Designing a minibinder for a DUF4926 domain-containing protein from Flavobacteriaceae

Target sequence: MFKLYDVVKSKKEISEDIPIDTTGTVVMVYDEFTPIAYEVEFVNNEMETINVVTVEEEDIRSDSSDL

Starting binder: MRRIELRNPTEEEIAEALRQVADFFESELVYLLLLGSVNAFYMLMGEEARGTTELDGVEVEVIIEPDSLTITLTRDGSSIEVFYDGENFYVEEN

Co-folded model of the target and the binder:
């Protein structure tokens, strides 16, 4: 499970400009008792925002070097 | 900001309205989050969920109900509500 502002990586290609292993930050958690989806702000290598994308827990992993 | 009312809006009309909301708060990140929230409503339609975040000083609460989406944006005591139920869309300053 992920929390607001957790730093994550995509586990697959999300879109053409968001390939596998793209860094993102959780900017919304949708839940009632347990999280069911997230909004993630993905950034490029220059830390510029690419997009905010709705994803499920299986689409992202913790960036374990981290933060 | 001015009240917006749309009936059976296209995706482009929704995006334009959300752009106006984000421009009121002067935040591109809020715009992208608002677009994401509509996408989340479609993805989670028929379920209930909610979340709250803060971006660029704007508190954003999203409430997803089985047939409707409500977004409340607040900064410095100013509040804007966005509502969408698949047919009717409105933006209102409170």
């Amino acid at each position: 499970m992920f929390k607001l502002y957790d730093v994550v990586k995509s586990k697959k290609e999300i879109s053409e400009d968001i390939p596998i292993d793209t860094t993102g930050t959780v900017v919304m958690v949708y839940d009632e008792f347990t999280p069911i989806a997230y909004e993630v702000e993905f950034v490029n290598n220059e830390m510029e925002t690419i997009n905010v994308v709705t994803v499920e827990e299986e689409d992202i992993r913790s960036d374990s070097s981290d933060l | 900001m001015r009240r917006i009312e749309l009936r059976n809006p296209t995706e482009e009309e929704i995006a334009e309205a959300l752009r106006q909301v984000a421009d009121f708060f002067e935040s591109e990140l809020v715009y992208l989050l608002l677009l994401g929230s509509v996408n989340a409503f479609y993805m989670l339609m028929g379920e209930e969920a909610r979340g709250t975040t803060e971006l660029d000083g704007v508190e954003v609460e999203v409430i997803i109900e089985p047939d409707s989406l409500t977004i409340t944006l607040t900064r410095d005591g100013s509040s804007i509500e966005v509502f969408y139920d698949g047919e009717n869309f409105y933006v209102e300053e409170n």

All structures and binding effects here are computed, not measured, and may be mistaken.

1. Problem: Binder loop residue Leu44 rests on target Ile36 and Ala37, while its neighbour Met45 has no lasting contact. What follows from tryptophan in place of Leu44 and proline in place of Met45? Solution: The predicted effect is positive, and this becomes the working design. Trp44 reaches target Phe33, Ala37, Thr54 and Glu56, and binder Glu47 and Ala49 also meet Phe33. The broad ring probably covers more surface, though Pro45 may help by stiffening the loop.

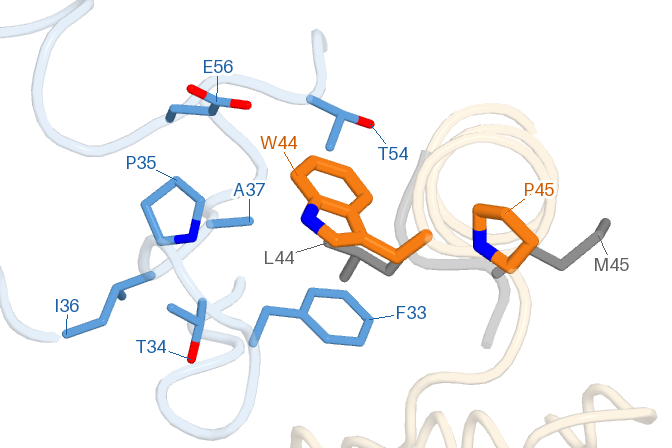
Tryptophan in place of Leu44 and proline in place of Met45 near target Phe33, Thr54 and Glu56, with old side chains gray, new ones orange and target residues blue. Each close-up shows one of several predicted models, with close polar atoms joined by dashes; the text goes by what most predictions agree on, which may be fewer bonds.

2. Problem: Gly36, in the binder's second helix, hydrogen-bonds through its backbone to target Thr54. Gly51, in its second strand, grazes target Met28, Val29 and Tyr30. What about alanine in place of each? Solution: The pair is expected to help and joins the working design. Ala36 keeps the bond and adds target Val52, while Ala51 settles against Met28 and Tyr30. The methyl groups plausibly fill small gaps.

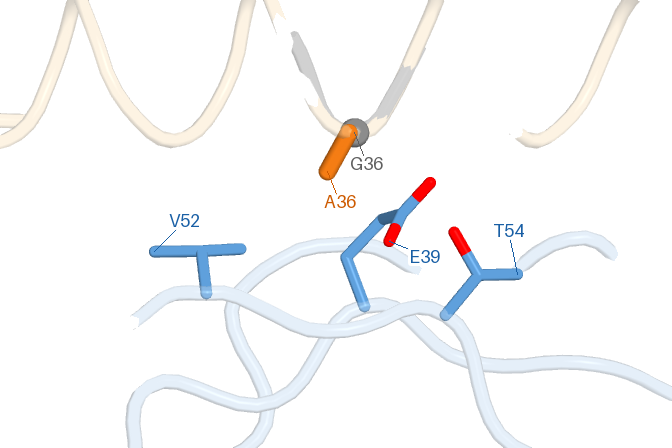
Alanine in place of Gly36, near target Val52 and Thr54.

3. Problem: Binder loop residue Glu47 touches target Phe33 and bonds to the Thr34 backbone, and binder Ala51 contacts target Met28 and Tyr30. How does isoleucine in place of both fare? Solution: By the model, this mutant is far less likely to bind. No reliable pose emerges. Ile47 cannot make glutamate's side-chain bond, and Ile51 may be too bulky.

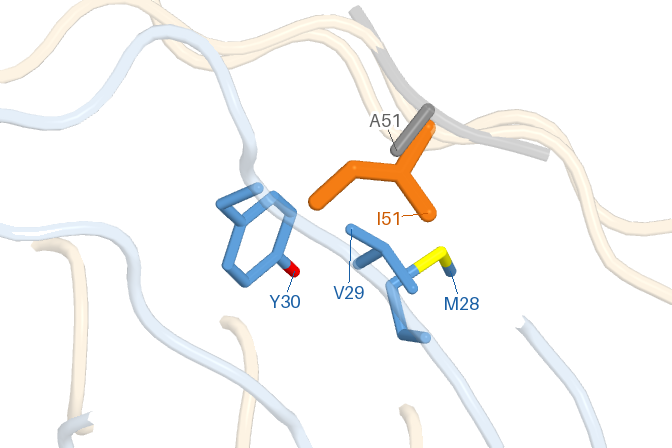
Isoleucine in place of Ala51, overlaid on the earlier pose near target Met28 and Tyr30.

4. Problem: At those same contacts, what about tyrosine in place of Glu47 with isoleucine in place of Ala51? Solution: The mutant is far inferior by the score, again without a dependable pose. The shared Ile51 is a suspect, but both mutants also give up Glu47.

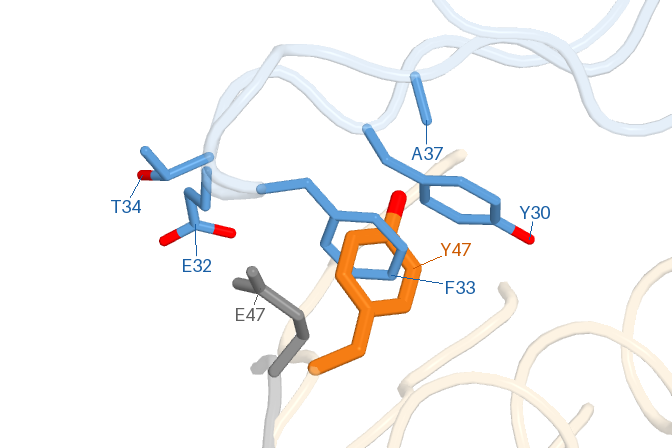
Tyrosine in place of Glu47, overlaid on the earlier pose near target Phe33 and Thr34.

5. Problem: Binder Ala36 meets target Val52 and Thr54, and Ile64, in the binder's third strand, meets target Tyr30 and Phe33. What happens with tyrosine in place of Ala36 and lysine in place of Ile64? Solution: The predicted effect is strongly negative. Tyr36 reaches target Val53 but loses the Thr54 bond, and Lys64 leaves Tyr30. The ring may displace the helix, and a charge may suit the aromatic patch poorly.

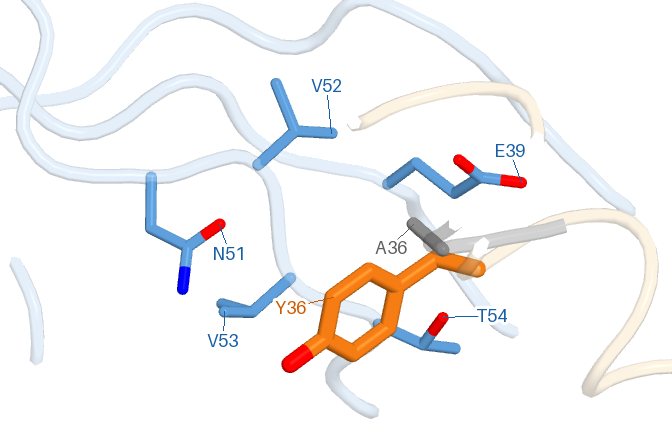
Tyrosine in place of Ala36, near target Val52, Val53 and Thr54.

6. Problem: Binder helix residues Ala36 and Ala40 both sit against target Thr54. What comes of tyrosine in place of Ala36 and arginine in place of Ala40? Solution: They are expected to hurt badly. The model cannot place the binder with confidence, perhaps because this helix face lies too close to the target for large side chains.

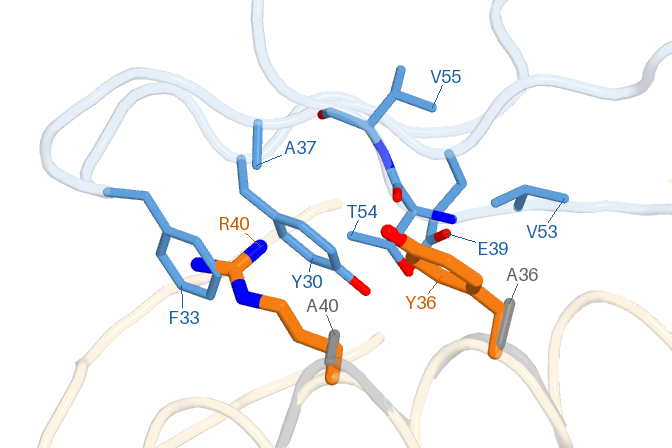
Tyrosine in place of Ala36 and arginine in place of Ala40, overlaid on the earlier pose near target Tyr30, Glu39 and Thr54.

7. Problem: In the binder's second strand, Ala49 contacts target Tyr30 and Phe33, and the Glu54 backbone bonds to target Tyr5. What about proline in place of Ala49 and arginine in place of Glu54? Solution: Predicted binding falls sharply. Arg54 keeps its bond, but Pro49 loses Tyr30, and binder Glu47 and Arg50 lose their bonds to target Thr34 and Glu32. Proline may distort the strand's beginning.

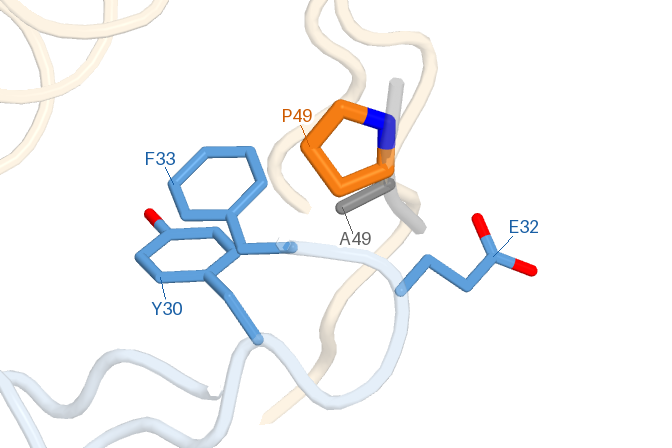
Proline in place of Ala49, near target Tyr30, Glu32 and Phe33.

8. Problem: Binder strand residue Thr52 brushes target Leu4 and Met28, while binder Thr53 touches target Val27 and Met28 and bonds to the Val27 backbone. What do valine in place of Thr52 and lysine in place of Thr53 do? Solution: By the score, the mutant is much inferior. Val52 stays peripheral. Lys53 bonds to target Tyr5 instead of Val27, and binder Glu54 and Leu55 lose their contacts. Threonine's short reach probably holds the strand closer.

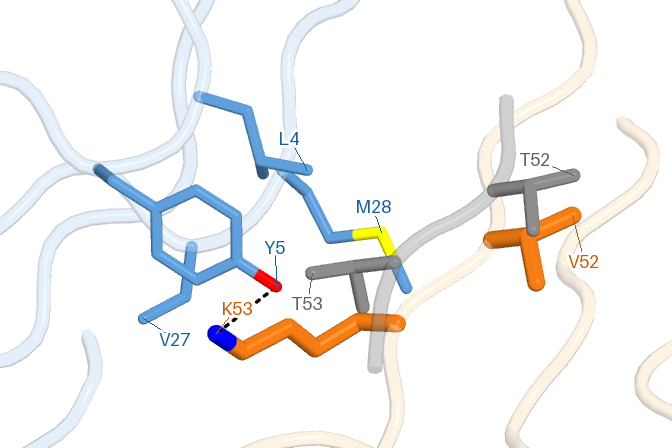
Valine in place of Thr52 and lysine in place of Thr53, near target Tyr5, Val27 and Met28.

9. Problem: Binder helix residue Leu32 lies on target Asn51 and Val52, and Val62, in the binder's third strand, on target Met28 and Tyr30. How do isoleucine in place of Leu32 and phenylalanine in place of Val62 fare? Solution: The predicted effect is large and negative. Ile32 keeps both partners, while Phe62 loses Tyr30. These modest contact changes do not explain so large a drop.

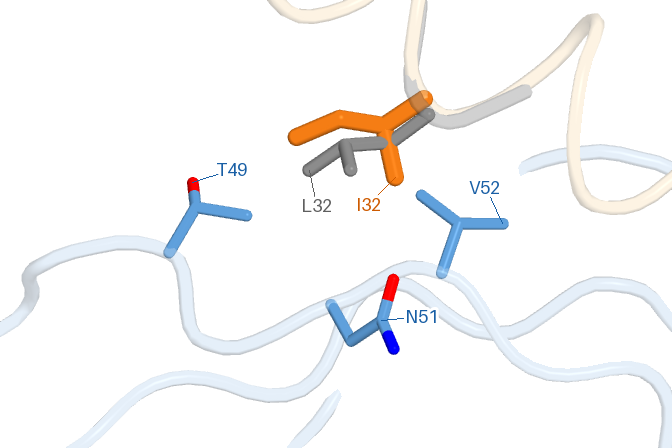
Isoleucine in place of Leu32, near target Asn51 and Val52.

10. Problem: Binder Trp44 covers target Phe33, Thr54 and Glu56, and binder Ala51 meets target Met28 and Tyr30. What about leucine in place of Trp44 and glycine in place of Ala51? Solution: Restoring these starting residues is expected to hurt. Leu44 keeps only Phe33, and Gly51 hardly reaches the target. At least one of the larger side chains apparently contributes.

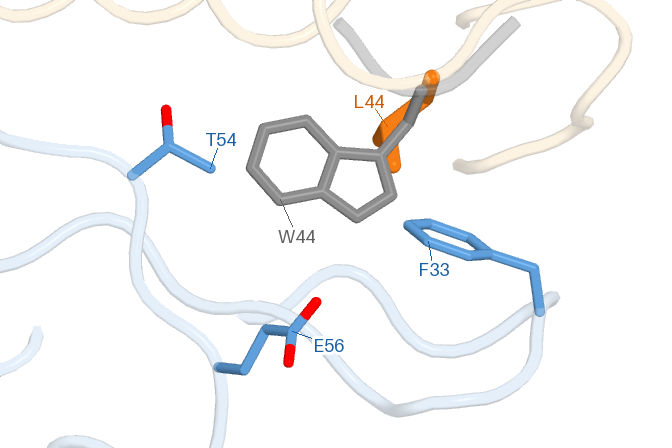
Leucine in place of Trp44, near target Phe33, Thr54 and Glu56.

11. Problem: Binder Ala40 rests on target Thr54, and binder Ile64 on target Tyr30 and Phe33. What results from proline in place of Ala40 and phenylalanine in place of Ile64? Solution: This mutant is much less likely to bind, by the model. Both positions lose those partners, and binder Ala36 loses its Thr54 bond. Proline, lacking a backbone NH, may disrupt the helix.

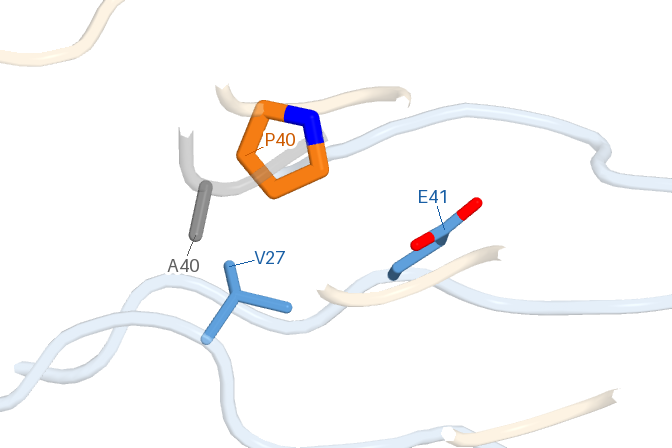
Proline in place of Ala40 near target Val27 and Glu41, with the old binder overlaid on the new pose.

12. Problem: Binder Ala40 touches target Thr54, and binder Thr53 meets target Val27 and Met28. What about threonine in place of Ala40 and tyrosine in place of Thr53? Solution: The pair is expected to hurt greatly. Thr40 gains bonds to target Glu39 and Thr54, and Tyr53 spreads onto target Leu4 and Tyr5, but the bond to the Val27 backbone disappears. Extra contacts apparently cannot replace a close fit.

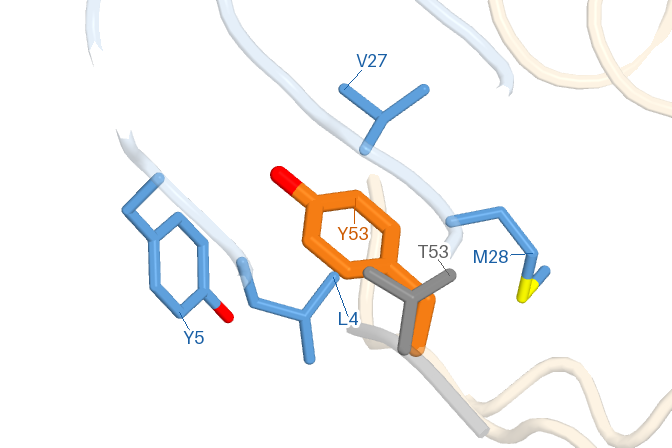
Tyrosine in place of Thr53, near target Leu4, Tyr5, Val27 and Met28.

13. Problem: Binder helix residue Ser37 skims target Tyr30 and Glu39, and binder loop residue Glu48 skims target Glu32 and Phe33. What follows from alanine in place of Ser37 and arginine in place of Glu48? Solution: The mutant is superior by the score and becomes the working design. Both residues remain marginal, so contacts explain little, though binder Thr53 gains a bond to target Tyr5. Alanine may steady the helix, and arginine may suit the acidic surroundings.

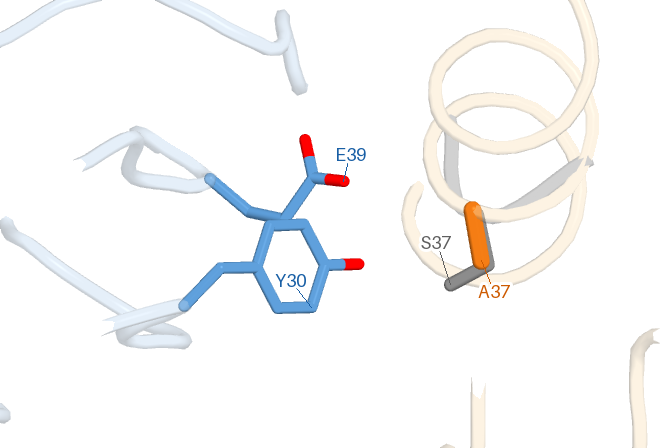
Alanine in place of Ser37, near target Tyr30 and Glu39.

14. Problem: Binder helix residue Leu33 presses on target Met28 and Glu39, and binder Thr53 bonds to target Tyr5 and Val27. What about alanine in place of Leu33 and lysine in place of Thr53? Solution: The model makes binding far less likely and finds no trustworthy pose. Alanine may leave a cavity, while lysine probably cannot reproduce threonine's bonds.

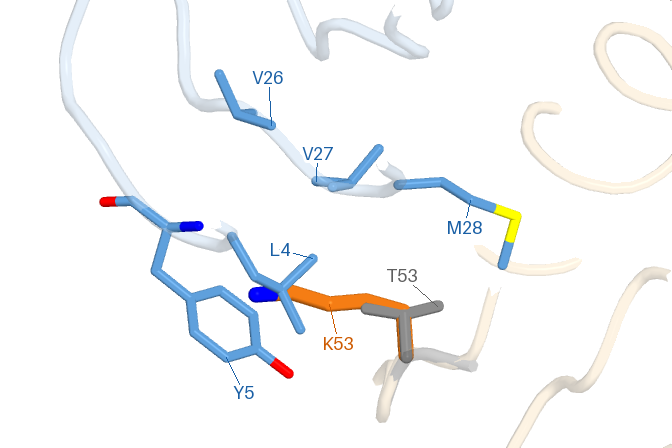
Lysine in place of Thr53, overlaid on the earlier pose near target Tyr5, Val27 and Met28.

15. Problem: Binder helix residue Asn39 grazes target Thr54, and the binder's Glu54 backbone bonds to target Tyr5. What do serine in place of Asn39 and lysine in place of Glu54 do? Solution: The predicted effect is about neutral, and the working design stays. Ser39 has no persistent contact, and Lys54 keeps the bond, presumably because it needs only the backbone. That points toward Pro49 as the trouble in mutant 7.

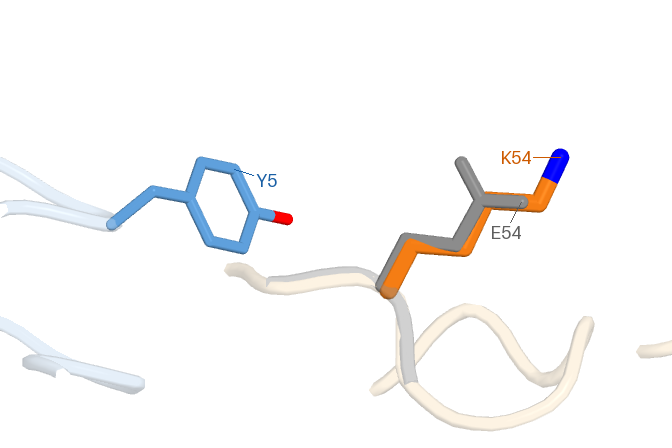
Lysine in place of Glu54, near target Tyr5.

16. Problem: Binder Asn39 lies near target Thr54, and binder Glu47 meets target Phe33 and Thr34. What about leucine in place of Asn39 and lysine in place of Glu47? Solution: A strongly negative effect is predicted, with no convincing pose. Position 39 tolerated serine, so suspicion leans toward Lys47, which cannot accept a hydrogen bond through its side chain.

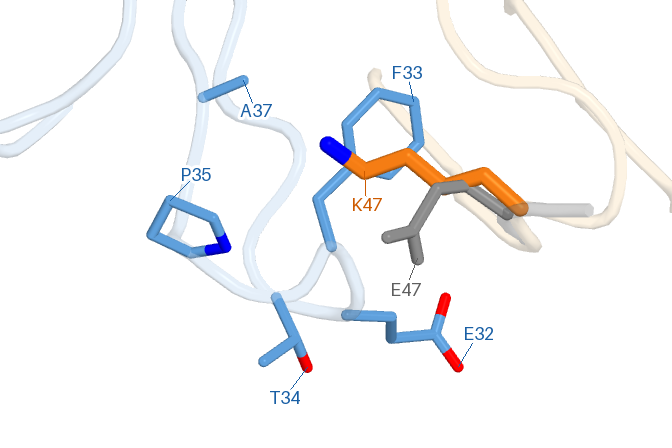
Lysine in place of Glu47, overlaid on the earlier pose near target Phe33 and Thr34.

17. Problem: Binder Leu32 contacts target Asn51 and Val52, and binder Thr53 bonds to target Tyr5 and Val27. How do arginine in place of Leu32 and phenylalanine in place of Thr53 fare? Solution: The score rates this mutant far inferior. Arg32 keeps its partners, but Phe53 touches only target Leu4 and Met28. Losing threonine's hydroxyl, and both bonds with it, is a likely cause.

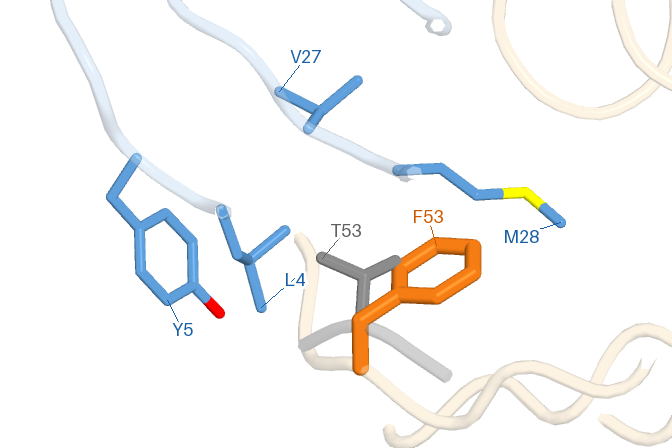
Phenylalanine in place of Thr53, near target Leu4, Tyr5, Val27 and Met28.

18. Problem: Binder Ala49 sits on target Tyr30 and Phe33, and binder Thr52 brushes target Leu4 and Met28. What comes of glutamate in place of Ala49 and isoleucine in place of Thr52? Solution: They are expected to hurt severely. The binder docks differently, with Glu49 at target Leu4 and Tyr5 and Ile52 lacking stable contact. Glutamate may be unwelcome on aromatic rings near the target's Glu32.

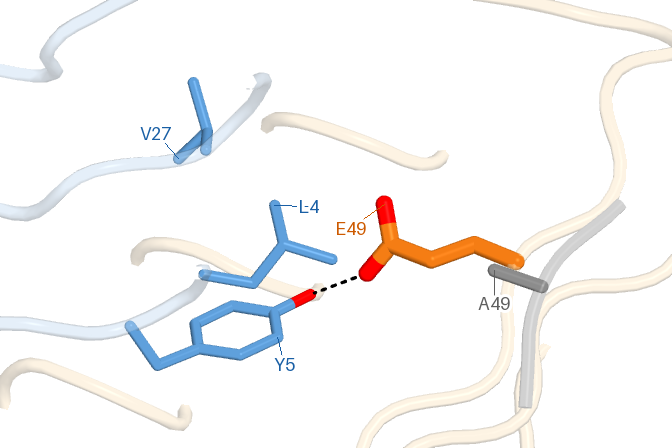
Glutamate in place of Ala49 near target Leu4 and Tyr5, with the old binder overlaid on the new pose.

19. Problem: Binder Leu33 meets target Met28 and Glu39, and binder Glu47 meets target Phe33 and Thr34. What about arginine in place of Leu33 and alanine in place of Glu47? Solution: Binding becomes far less likely, by the model, and the pose is uncertain. Arginine may bury a charge against Met28, and alanine cannot supply the side-chain bond to Thr34.

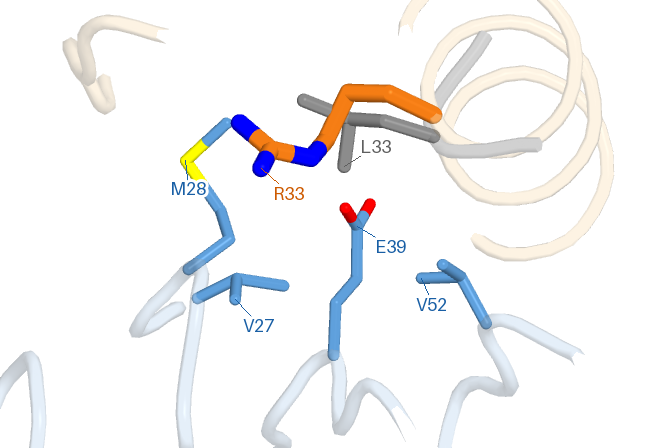
Arginine in place of Leu33, overlaid on the earlier pose near target Met28 and Glu39.

The best design is mutant 13, which carries Ala36, Ala37, Trp44, Pro45, Arg48 and Ala51. It is far superior to the start by the score, and its interface is predicted with confidence.

Final binder: MRRIELRNPTEEEIAEALRQVADFFESELVYLLLLAAVNAFYMWPGERARATTELDGVEVEVIIEPDSLTITLTRDGSSIEVFYDGENFYVEEN

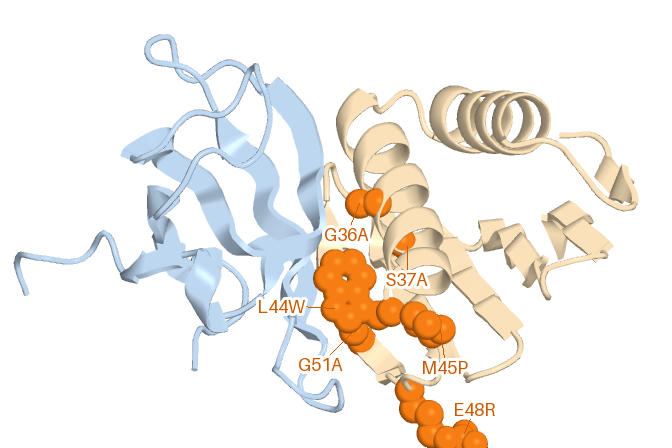
The final complex, with the target pale blue, the binder pale orange and side chains that differ from the start as orange spheres.

The predictions favor close, mostly nonpolar cover of the target's Met28, Tyr30, Phe33, Val52 and Thr54. On the binder, that means alanine at 36, 40, 49 and 51, aliphatic side chains at 32, 33, 62 and 64, and a broad tryptophan at 44. They also favor polar anchors: binder Thr53 bonding to target Tyr5 and the Val27 backbone, and binder Glu47 to the target's Thr34 backbone. Binder positions 39 and 54 appear more tolerant.

The model disfavors bulk at binder positions 36, 40 and 51, proline at 40 or 49, charge at 33, 49 or 64, and replacing Glu47 or Thr53. Because every mutant changes two residues, these preferences remain inferences.